Target, a glutathione transferase from Glomerellales: MSRITLFTDSRFPCPRRLELVIVELGLTINETREFDVFKREQKTPELEKLNPSGAVPFIQDDTYDPPLVLAESRAIARYLVRQYGQGQPTEKSLVPDPQDTRAWAAFEEAASIEQTAFDVAANPLVFEEYFKPKYMGRSPDAEKSQALKQRLSTALDVLDKKLSKTKFMAGDLDE

Starting design, a 63-residue minibinder: MNFRKIYDDVKKELEKINGDVEEFFESPYRLDIFYALAYLSIFIENGDKEYIKILKKFFKIKI

Computed backbone of the complex, before any changes:
């Protein structure tokens, strides 16, 4: 049992990103506080003092004194892997050894591409297609949805080409 | 809290594409994949098979 409190709304991509990592690590969260972001339940003076952005997810880890309060799902995920993933065999680690500069650079490049090329296309599409009708009672704008679908498809085509170049270089190493 | 279910649904869906799901999850340095799996979980929840197929290219999963 960790000493982590997770502040979340499991309907959204950012919190789910972190929650999937938590399961992969086999990490047990001490307390999970679920909010309804559309009702702005996360915006209280107490919570804004902890996390000025007012966004979920964020964590408080009472392993430290004062406790570590950390926002940003990708930063939190790296922290959890580094802090609680050390018992995993190296070949199953979600991140490379930070002292292996070449491996770390490749990991950071892939993570940056996920954020700057993939996430920027996928997030607004999910919002338009699913969140607006399901939680806000609003229909998706068909023209906007089609543009977002095309943006996502284009982002994936770019990534596919990058993976082909990486496999080519990795394939040369495999030869 | 449904973290386990979300994770299990993602793994189950990936297994349907006749790929080596265990090798995929055991590949090193794949934290960026978990960042993107959040979207796969949402598409699964909404039953969007077209986006599930498209998204699998990002996850480096053979079809």
């Amino acid at each position: 049992m960790s000493r982590i409190t997770l502040f979340t709304d499991s309907r959204f991509p950012c919190p789910r990103r972190l929650e999937l990592v938590i399961v992969e690590l086999g990490l047990t969260i001490n307390e999970t506080r679920e909010f309804d972001v559309f009702k702005r339940e996360q915006k209280t003076p107490e919570l804004e003092k902890l996390n000025p952005s007012g966004a979920v997810p964020f964590i408080q880890d009472d392993t430290y004194d004062p406790p570590l309060v950390l926002a940003e799902s990708r930063a939190i995920a790296r922290y959890l892997v580094r802090q609680y993933g050390q018992g995993q065999p190296t070949e199953k680690s979600l991140v490379p050894d930070p002292q292996d500069t070449r491996a770390w650079a490749a990991f950071e490049e892939a993570a940056s591409i996920e954020q700057t090329a993939f996430d920027v296309a996928a997030n607004p599409l999910v919002f338009e297609e699913y969140f607006k009708p399901k939680y806000m009672g609003r229909s998706p704008d068909a023209e906007k949805s089609q543009a977002l679908k095309q943006r996502l498809s284009t982002a994936l085509d770019v990534l596919d080409k990058k993976l082909s170049k990486t496999k080519f270089m990795a394939g040369d190493l495999d030869e | 809290m449904n973290f386990r279910k979300i994770y299990d649904d993602v793994k189950k869906e990936l297994e349907k594409i006749n790929g080596d799901v265990e090798e995929f999850f055991e590949s090193p340095y794949r934290l960026d994949i978990f960042y993107a799996l959040a979207y796969l979980s949402i598409f699964i929840e909404n039953g969007d098979k077209e986006y599930i197929k498209i998204l699998k290219k990002f996850f480096k999963i053979k079809i």

The site was mostly helical. The binder's third helix ran from a largely hydrophobic pocket (target Val21, Leu94, Val95, Phe107), past target Arg16 and Arg17, to target Val126 and Tyr130. Its first helix lay against target Leu20, and its fourth reached target Leu156. All structures and binding outcomes here were computer predictions, not measurements.

Each trial put two mutations into the baseline, meaning the best binder up to that point, so individual contributions could only be inferred.

Trial 1 combined p.Leu31Phe and p.Tyr39Glu, both in helix 3. Leu31 had filled the hydrophobic pocket, while Tyr39 had lain against target Phe118 and hydrogen-bonded to Asp119 and Asn123. Predicted binding was worse than the baseline's. Phe31 stayed in the pocket but lost the backbone hydrogen bond to target Leu94. Glu39 paired with target Arg17 but sat near Glu114 and Asp119, so repulsion and lost ring packing probably contributed.

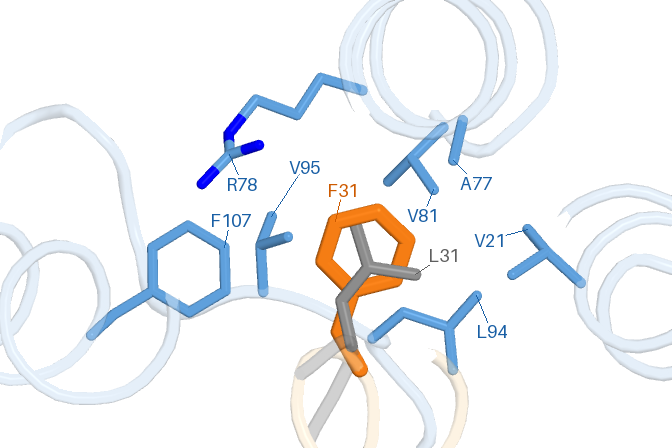
Position 31 with p.Leu31Phe (old side chain gray, new orange) among target Val21, Leu94 and Phe107 (blue). Dashes in these pictures mark polar contacts in a single prediction; only those that persist from model to model count as bonds in the text.

Trial 2 made p.Phe3Val and p.Glu45Lys. Phe3, in helix 1, had touched target Leu6, Glu19 and Ile22, and Glu45, in helix 3, had formed a salt bridge with target Arg16. The modelled hold was far looser. The binder could not be placed reliably, leaving no new contacts to read, though a lysine facing an arginine was a plausible problem.

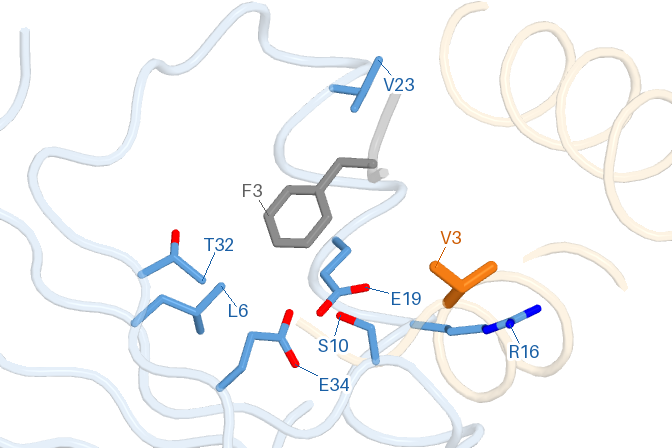
The p.Phe3Val variant laid onto the earlier pose, near target Leu6, Glu19 and Val23.

Trial 3 introduced p.Asp32Ile and p.Tyr39Phe. Asp32 had rested on target Ala110 and Ala111, and Tyr39 had hydrogen-bonded to target Asp119 and Asn123. The variant was predicted to gain affinity and became the baseline. Ile32 additionally reached target Phe107 and Glu114, while Phe39 kept most of the ring's packing without the hydrogen bonds. Removing a carboxylate from a mostly nonpolar patch probably helped.

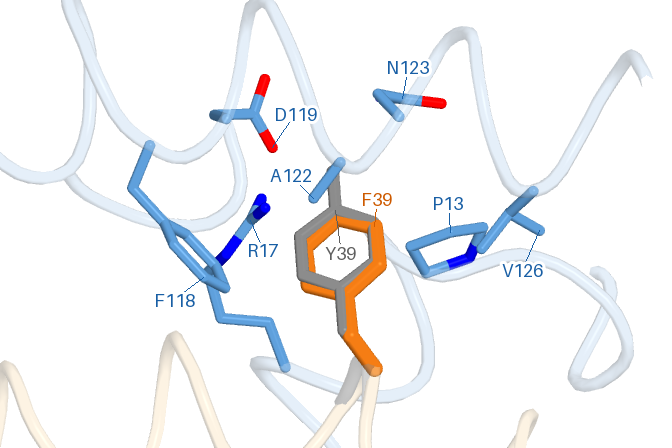
Position 39 with p.Tyr39Phe, beside target Phe118, Asp119 and Asn123.

Trial 4 paired p.Phe3His with p.Ile54Trp. Phe3 had contacted target Leu6 and Glu19, and Ile54, in helix 4, target Lys149. Relative to the baseline, the pair seemed to disfavor complex formation in the model. His3 lost target Leu6. Trp54 added target Leu152 and Ser153, but binder Glu50 lost its salt bridge to target Lys149. The losses may have outweighed the extra packing.

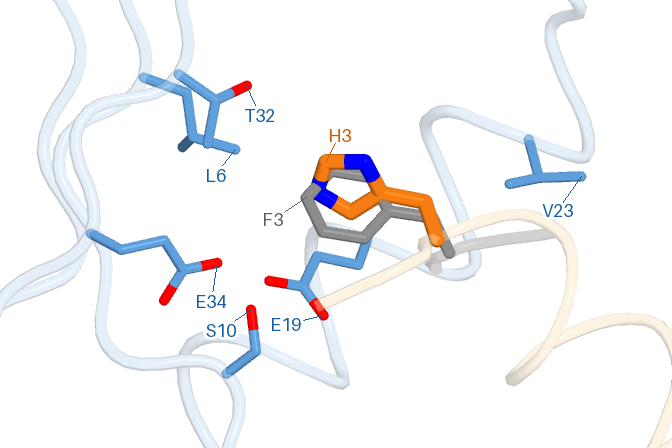
Position 3 with p.Phe3His, near target Leu6, Ser10 and Glu19.

Trial 5 tested p.Ile42Glu and p.Phe43Leu, late in helix 3. Both original residues had covered target Val126 and Tyr130, and Ile42 also met target Pro13 and Arg16. Computed binding was far worse than the baseline's. Glu42 gained a salt bridge to target Arg16 but left Pro13 and Val126, and Leu43 fell short of target Tyr130. A charge pair apparently could not replace that hydrophobic cover.

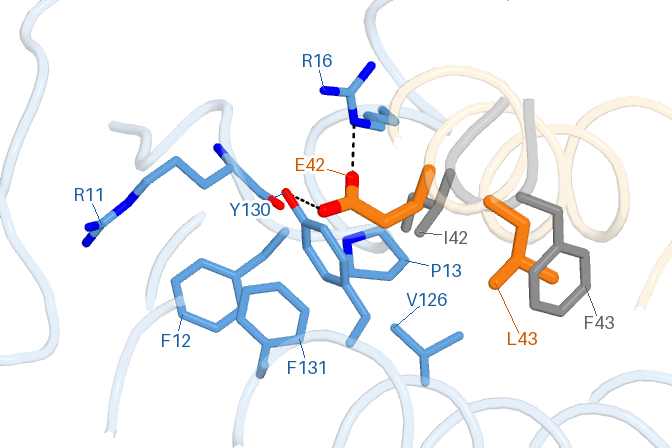
Mutations p.Ile42Glu and p.Phe43Leu, with target Pro13, Arg16, Val126 and Tyr130.

Trial 6 brought in p.Ile32His and p.Phe58Leu. Ile32 had touched target Phe107, Ala110, Ala111 and Glu114, and Phe58, in helix 4, target Leu156, Leu159 and Leu163. The predicted hold was neither tighter nor looser, so the baseline stayed. His32 kept just the alanines, and Leu58 met target Phe118, Leu156 and Met169. Isoleucine's extra reach therefore looked dispensable.

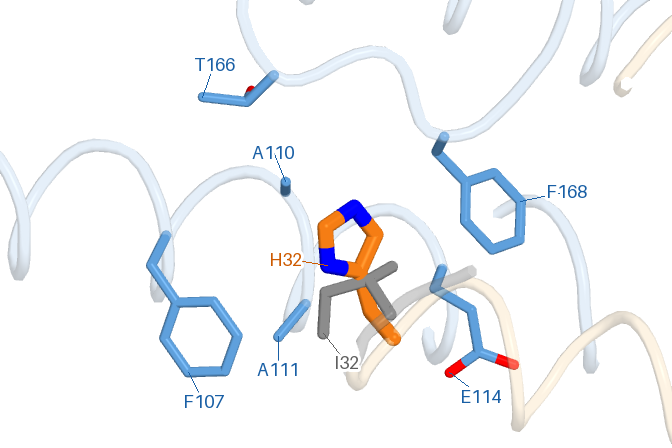
Position 32 with p.Ile32His, beside target Phe107, Ala110 and Ala111.

Trial 7 made p.Glu26Asp in helix 2 and p.Leu37Gln in helix 3. The old residues had only grazed target Glu91 and Leu20, respectively. The variant was expected to keep the baseline's affinity and was not carried forward. Asp26 made no stable contact and Gln37 still brushed target Leu20, suggesting that both positions were peripheral.

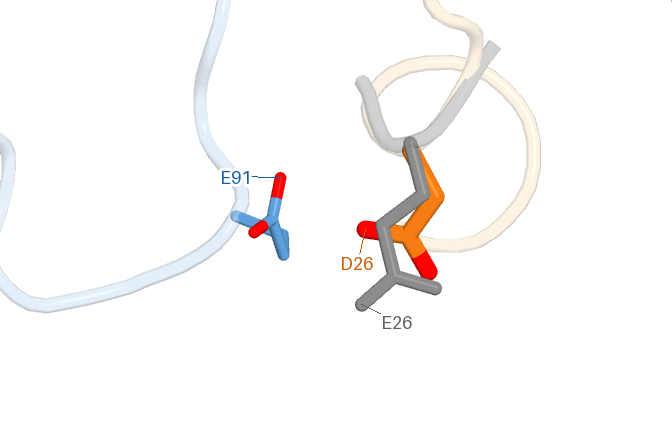
Position 26 with p.Glu26Asp, near target Glu91.

Trial 8 combined p.Tyr35Ser with the reversion p.Phe39Tyr. Tyr35 had lain among target Arg17, Arg74, Ala77 and Glu114, bonding to the Arg74 backbone, while Phe39 had covered target Pro13, Phe118 and their neighbors. In the model, the pair seemed to favor complex formation, and it became the baseline. Ser35 hydrogen-bonded to target Arg17 and Glu114, and Tyr39 regained its bond to target Asp119. A small hydroxyl side chain may have suited the charged surroundings of position 35 better than a ring.

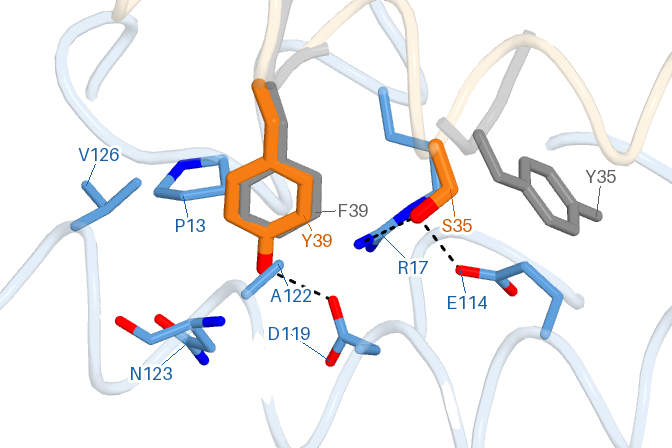
Mutations p.Phe39Tyr and p.Tyr35Ser, with target Arg17, Glu114 and Asp119.

Trial 9 tested p.Tyr29Ser and p.Ser35Glu. Tyr29, in the loop before helix 3, had leaned on target Pro96 and Phe107, and Ser35 had bridged target Arg17 and Glu114. Binding was predicted to be worse than the baseline's. Ser29 made only glancing contacts. Glu35 formed salt bridges with target Arg17 and Arg74 but approached Glu114 and Asp119, whose like charge probably offset the attraction.

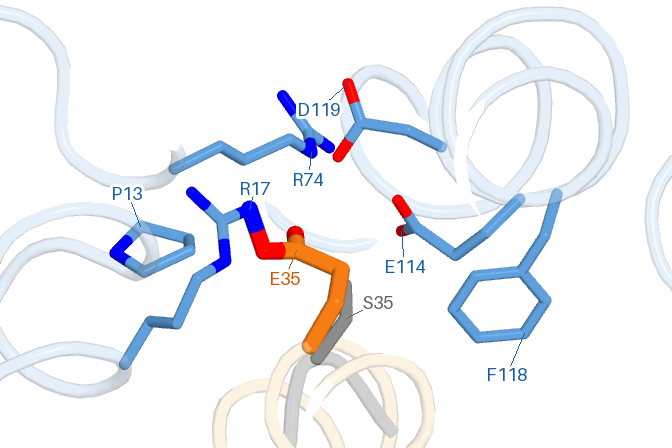
Position 35 with p.Ser35Glu, among target Arg17, Arg74, Glu114 and Asp119.

Trial 10 placed p.Arg30Glu and p.Glu45Leu at opposite ends of helix 3. Arg30 had paired with target Glu24 and bonded to the Lys92 backbone, and Glu45 had paired with target Arg16. The computed hold was far looser. Glu30 now faced the like charge of target Glu24, and Leu45 hardly reached target Arg16. Losing both salt bridges was the likely cause.

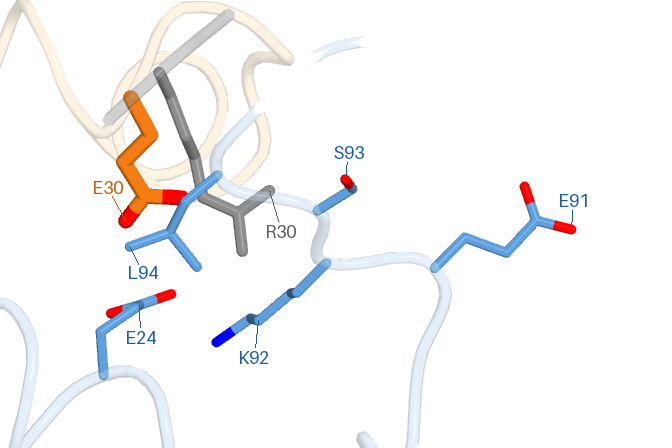
Position 30 with p.Arg30Glu, near target Glu24, Lys92 and Leu94.

Trial 11 made p.Phe34His and p.Ala38Phe in the middle of helix 3. Phe34 had contacted target Leu20, Val21, Glu24 and Leu94, and Ala38 had nestled against target Pro13, Arg16 and Arg17. The variant was predicted to lose a great deal of affinity. His34 lost target Leu94, Phe38 lost target Arg17, and binder Ser41 no longer bonded to target Arg16. Position 38 probably lacked room for a ring.

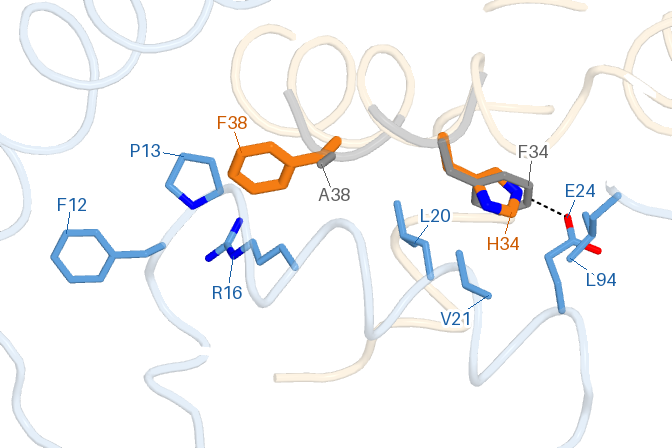
Mutations p.Phe34His and p.Ala38Phe, with target Pro13, Arg16, Leu20 and Leu94.

Trial 12 paired p.Glu45Gln with p.Lys62His. Glu45 had made the salt bridge to target Arg16, while Lys62, in the tail, had skimmed target Leu163 and Ser164. Modelled complex formation seemed unaffected, and the baseline stayed. Gln45 hydrogen-bonded to target Arg16, and His62 to the backbone of target Leu163. A neutral polar partner for that arginine appeared sufficient, unless the new tail contact masked a loss.

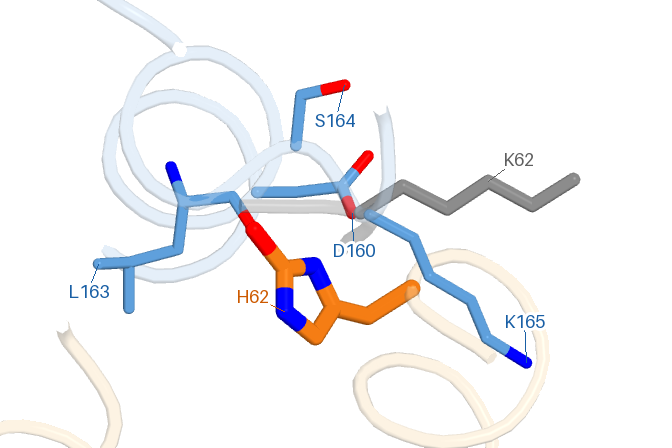
Mutation p.Lys62His near target Leu163 and Ser164, with the old binder laid onto the new pose.

Trial 13 introduced p.Leu31Trp and p.Lys57His. Leu31 had occupied the hydrophobic pocket, and Lys57, in helix 4, had just reached target Leu156. Predicted binding was worse than the baseline's. Trp31 picked up target Val81 but lost Val21, and His57 had no lasting contact. Binder Ile32, Ala38 and Tyr39 each lost some packing, suggesting that the bulky indole nudged helix 3.

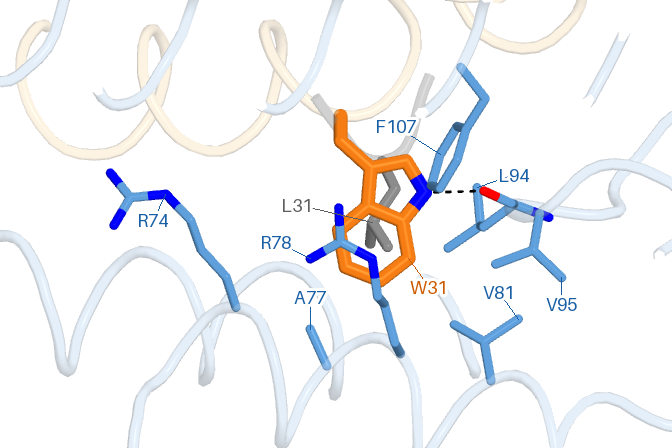
Position 31 with p.Leu31Trp, among target Val81, Leu94, Val95 and Phe107.

Trial 14 tested p.Tyr29Val and p.Phe58Ile. Tyr29 had touched target Pro96 and Phe107, and Phe58 target Leu156 and Leu159. The modelled hold was about the same, and neither mutation was kept. Val29 retained target Phe107, while Ile58 kept both leucines and added target Leu163. Smaller hydrophobic residues apparently served here.

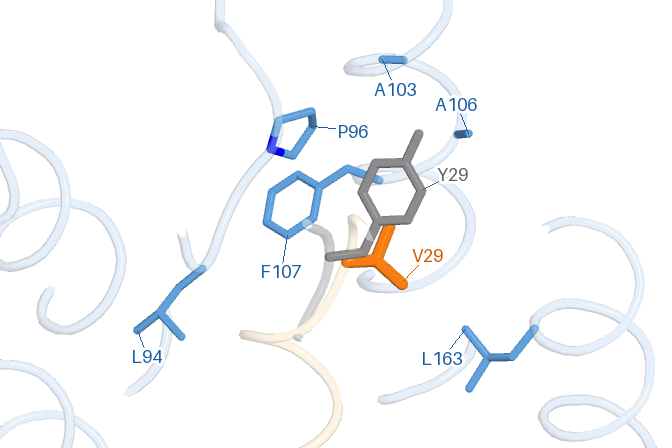
Position 29 with p.Tyr29Val, beside target Pro96 and Phe107.

Trial 15 made p.Leu31Ala and p.Ser41Gly. Leu31 had sat in the pocket with a backbone bond to target Leu94, and Ser41 had hydrogen-bonded to target Arg16. A large loss of affinity was predicted. No trustworthy bound structure emerged, so contacts could not explain it. An underfilled pocket and a glycine that weakened helix 3 were both plausible causes.

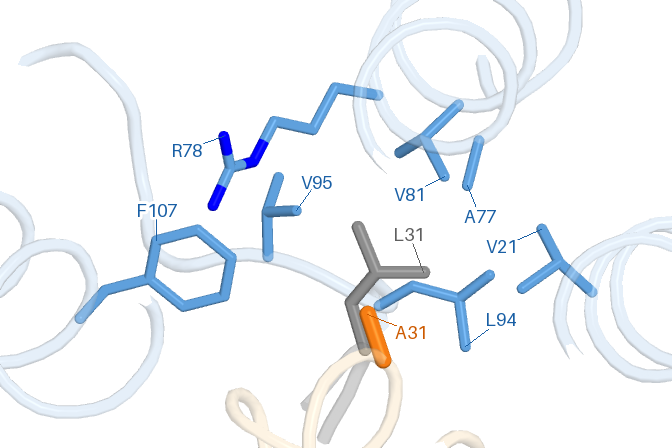
Position 31 with p.Leu31Ala, shown with target Val21, Leu94 and Phe107.

Trial 16 combined p.Tyr29Gly and p.Phe34Glu. Tyr29 had rested on target Pro96 and Phe107, and Phe34 on target Leu20, Val21, Glu24 and Leu94. The pair seemed to leave predicted complex formation unaffected, and the baseline stayed. Glu34 kept only the packing against target Val21 and sat near the like-charged Glu24. Gly29 made backbone hydrogen bonds with target Ser93 and Leu94, which may have compensated.

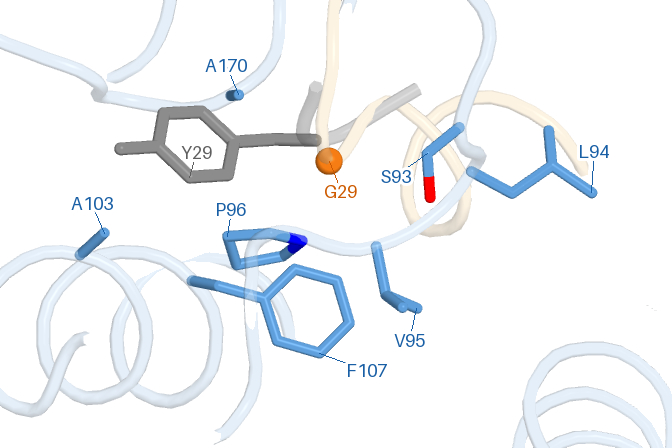
Position 29 with p.Tyr29Gly, near target Ser93, Leu94 and Pro96.

Trial 17 paired p.Phe3Asn with p.Tyr39Arg. Phe3 had touched target Leu6 and Glu19, and Tyr39 had covered target Phe118 and bonded to Asp119. Computed binding was far worse than the baseline's. Asn3 lost target Leu6. Arg39 formed a salt bridge with target Asp119 but left Phe118 and approached Arg17, while binder Ser35 lost its bond to target Glu114. Lost aromatic packing and charge repulsion probably both counted.

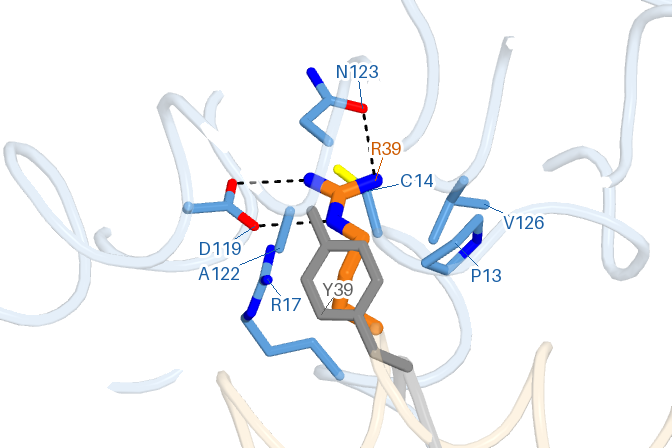
Position 39 with p.Tyr39Arg, near target Arg17, Asp119 and Asn123.

Trial 18 made p.Tyr29Phe and p.Tyr51Leu. Tyr29 had contacted target Pro96 and Phe107, and Tyr51, in helix 4, target Leu125, Glu129 and Lys149. The variant was predicted to gain affinity and became the baseline. Phe29 added target Ala106, Leu51 kept the same partners, and binder Phe3 gained target Ser10, Arg16 and Leu20. Better nonpolar packing may have helped, though the contacts did not single out either mutation.

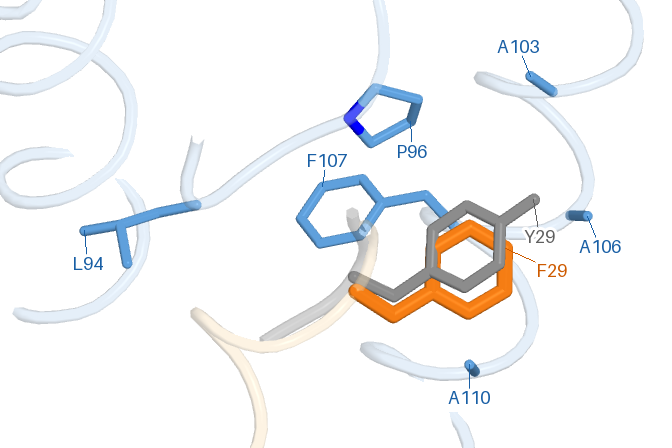
Position 29 with p.Tyr29Phe, beside target Pro96, Ala106 and Phe107.

That design was the best overall, with a confidently modelled interface and far better predicted binding than the start. It carried p.Tyr29Phe, p.Asp32Ile, p.Tyr35Ser and p.Tyr51Leu, with position 39 back at tyrosine.

Final design: MNFRKIYDDVKKELEKINGDVEEFFESPFRLIIFSALAYLSIFIENGDKELIKILKKFFKIKI

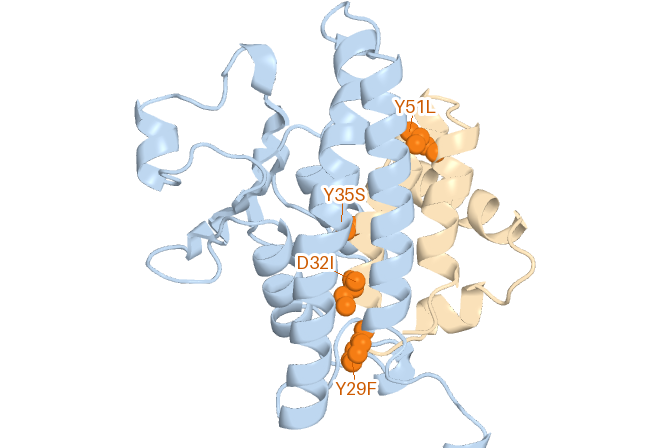
The final complex, with the target pale blue, the binder pale orange and side chains that differ from the start as orange spheres.

The predictions favored an interface carried by binder helix 3, with the caveat that no mutation was tested alone. Its packing positions did best with leucine at 31, an uncharged residue such as isoleucine at 32, a small alanine at 38, tyrosine or phenylalanine at 39, and isoleucine and phenylalanine at 42 and 43. Its polar positions matched the target's charges: Arg30 against target Glu24, Ser35 between target Arg17 and Glu114, and Ser41 plus glutamate or glutamine at 45 against target Arg16. Elsewhere in the binder, phenylalanine was favored at 3, the best design had nonpolar residues at 29 and 51, and positions 26, 29, 37, 58 and 62 tolerated change. The evidence at 34 was mixed.

The predictions argued against enlarging or shrinking binder Leu31, adding bulk at 38, putting either charge at 39, placing an acid at 30, 35 or 42, and removing the hydrogen-bond acceptor at 45. New salt bridges did not rescue variants that gave up hydrophobic packing or brought like charges together.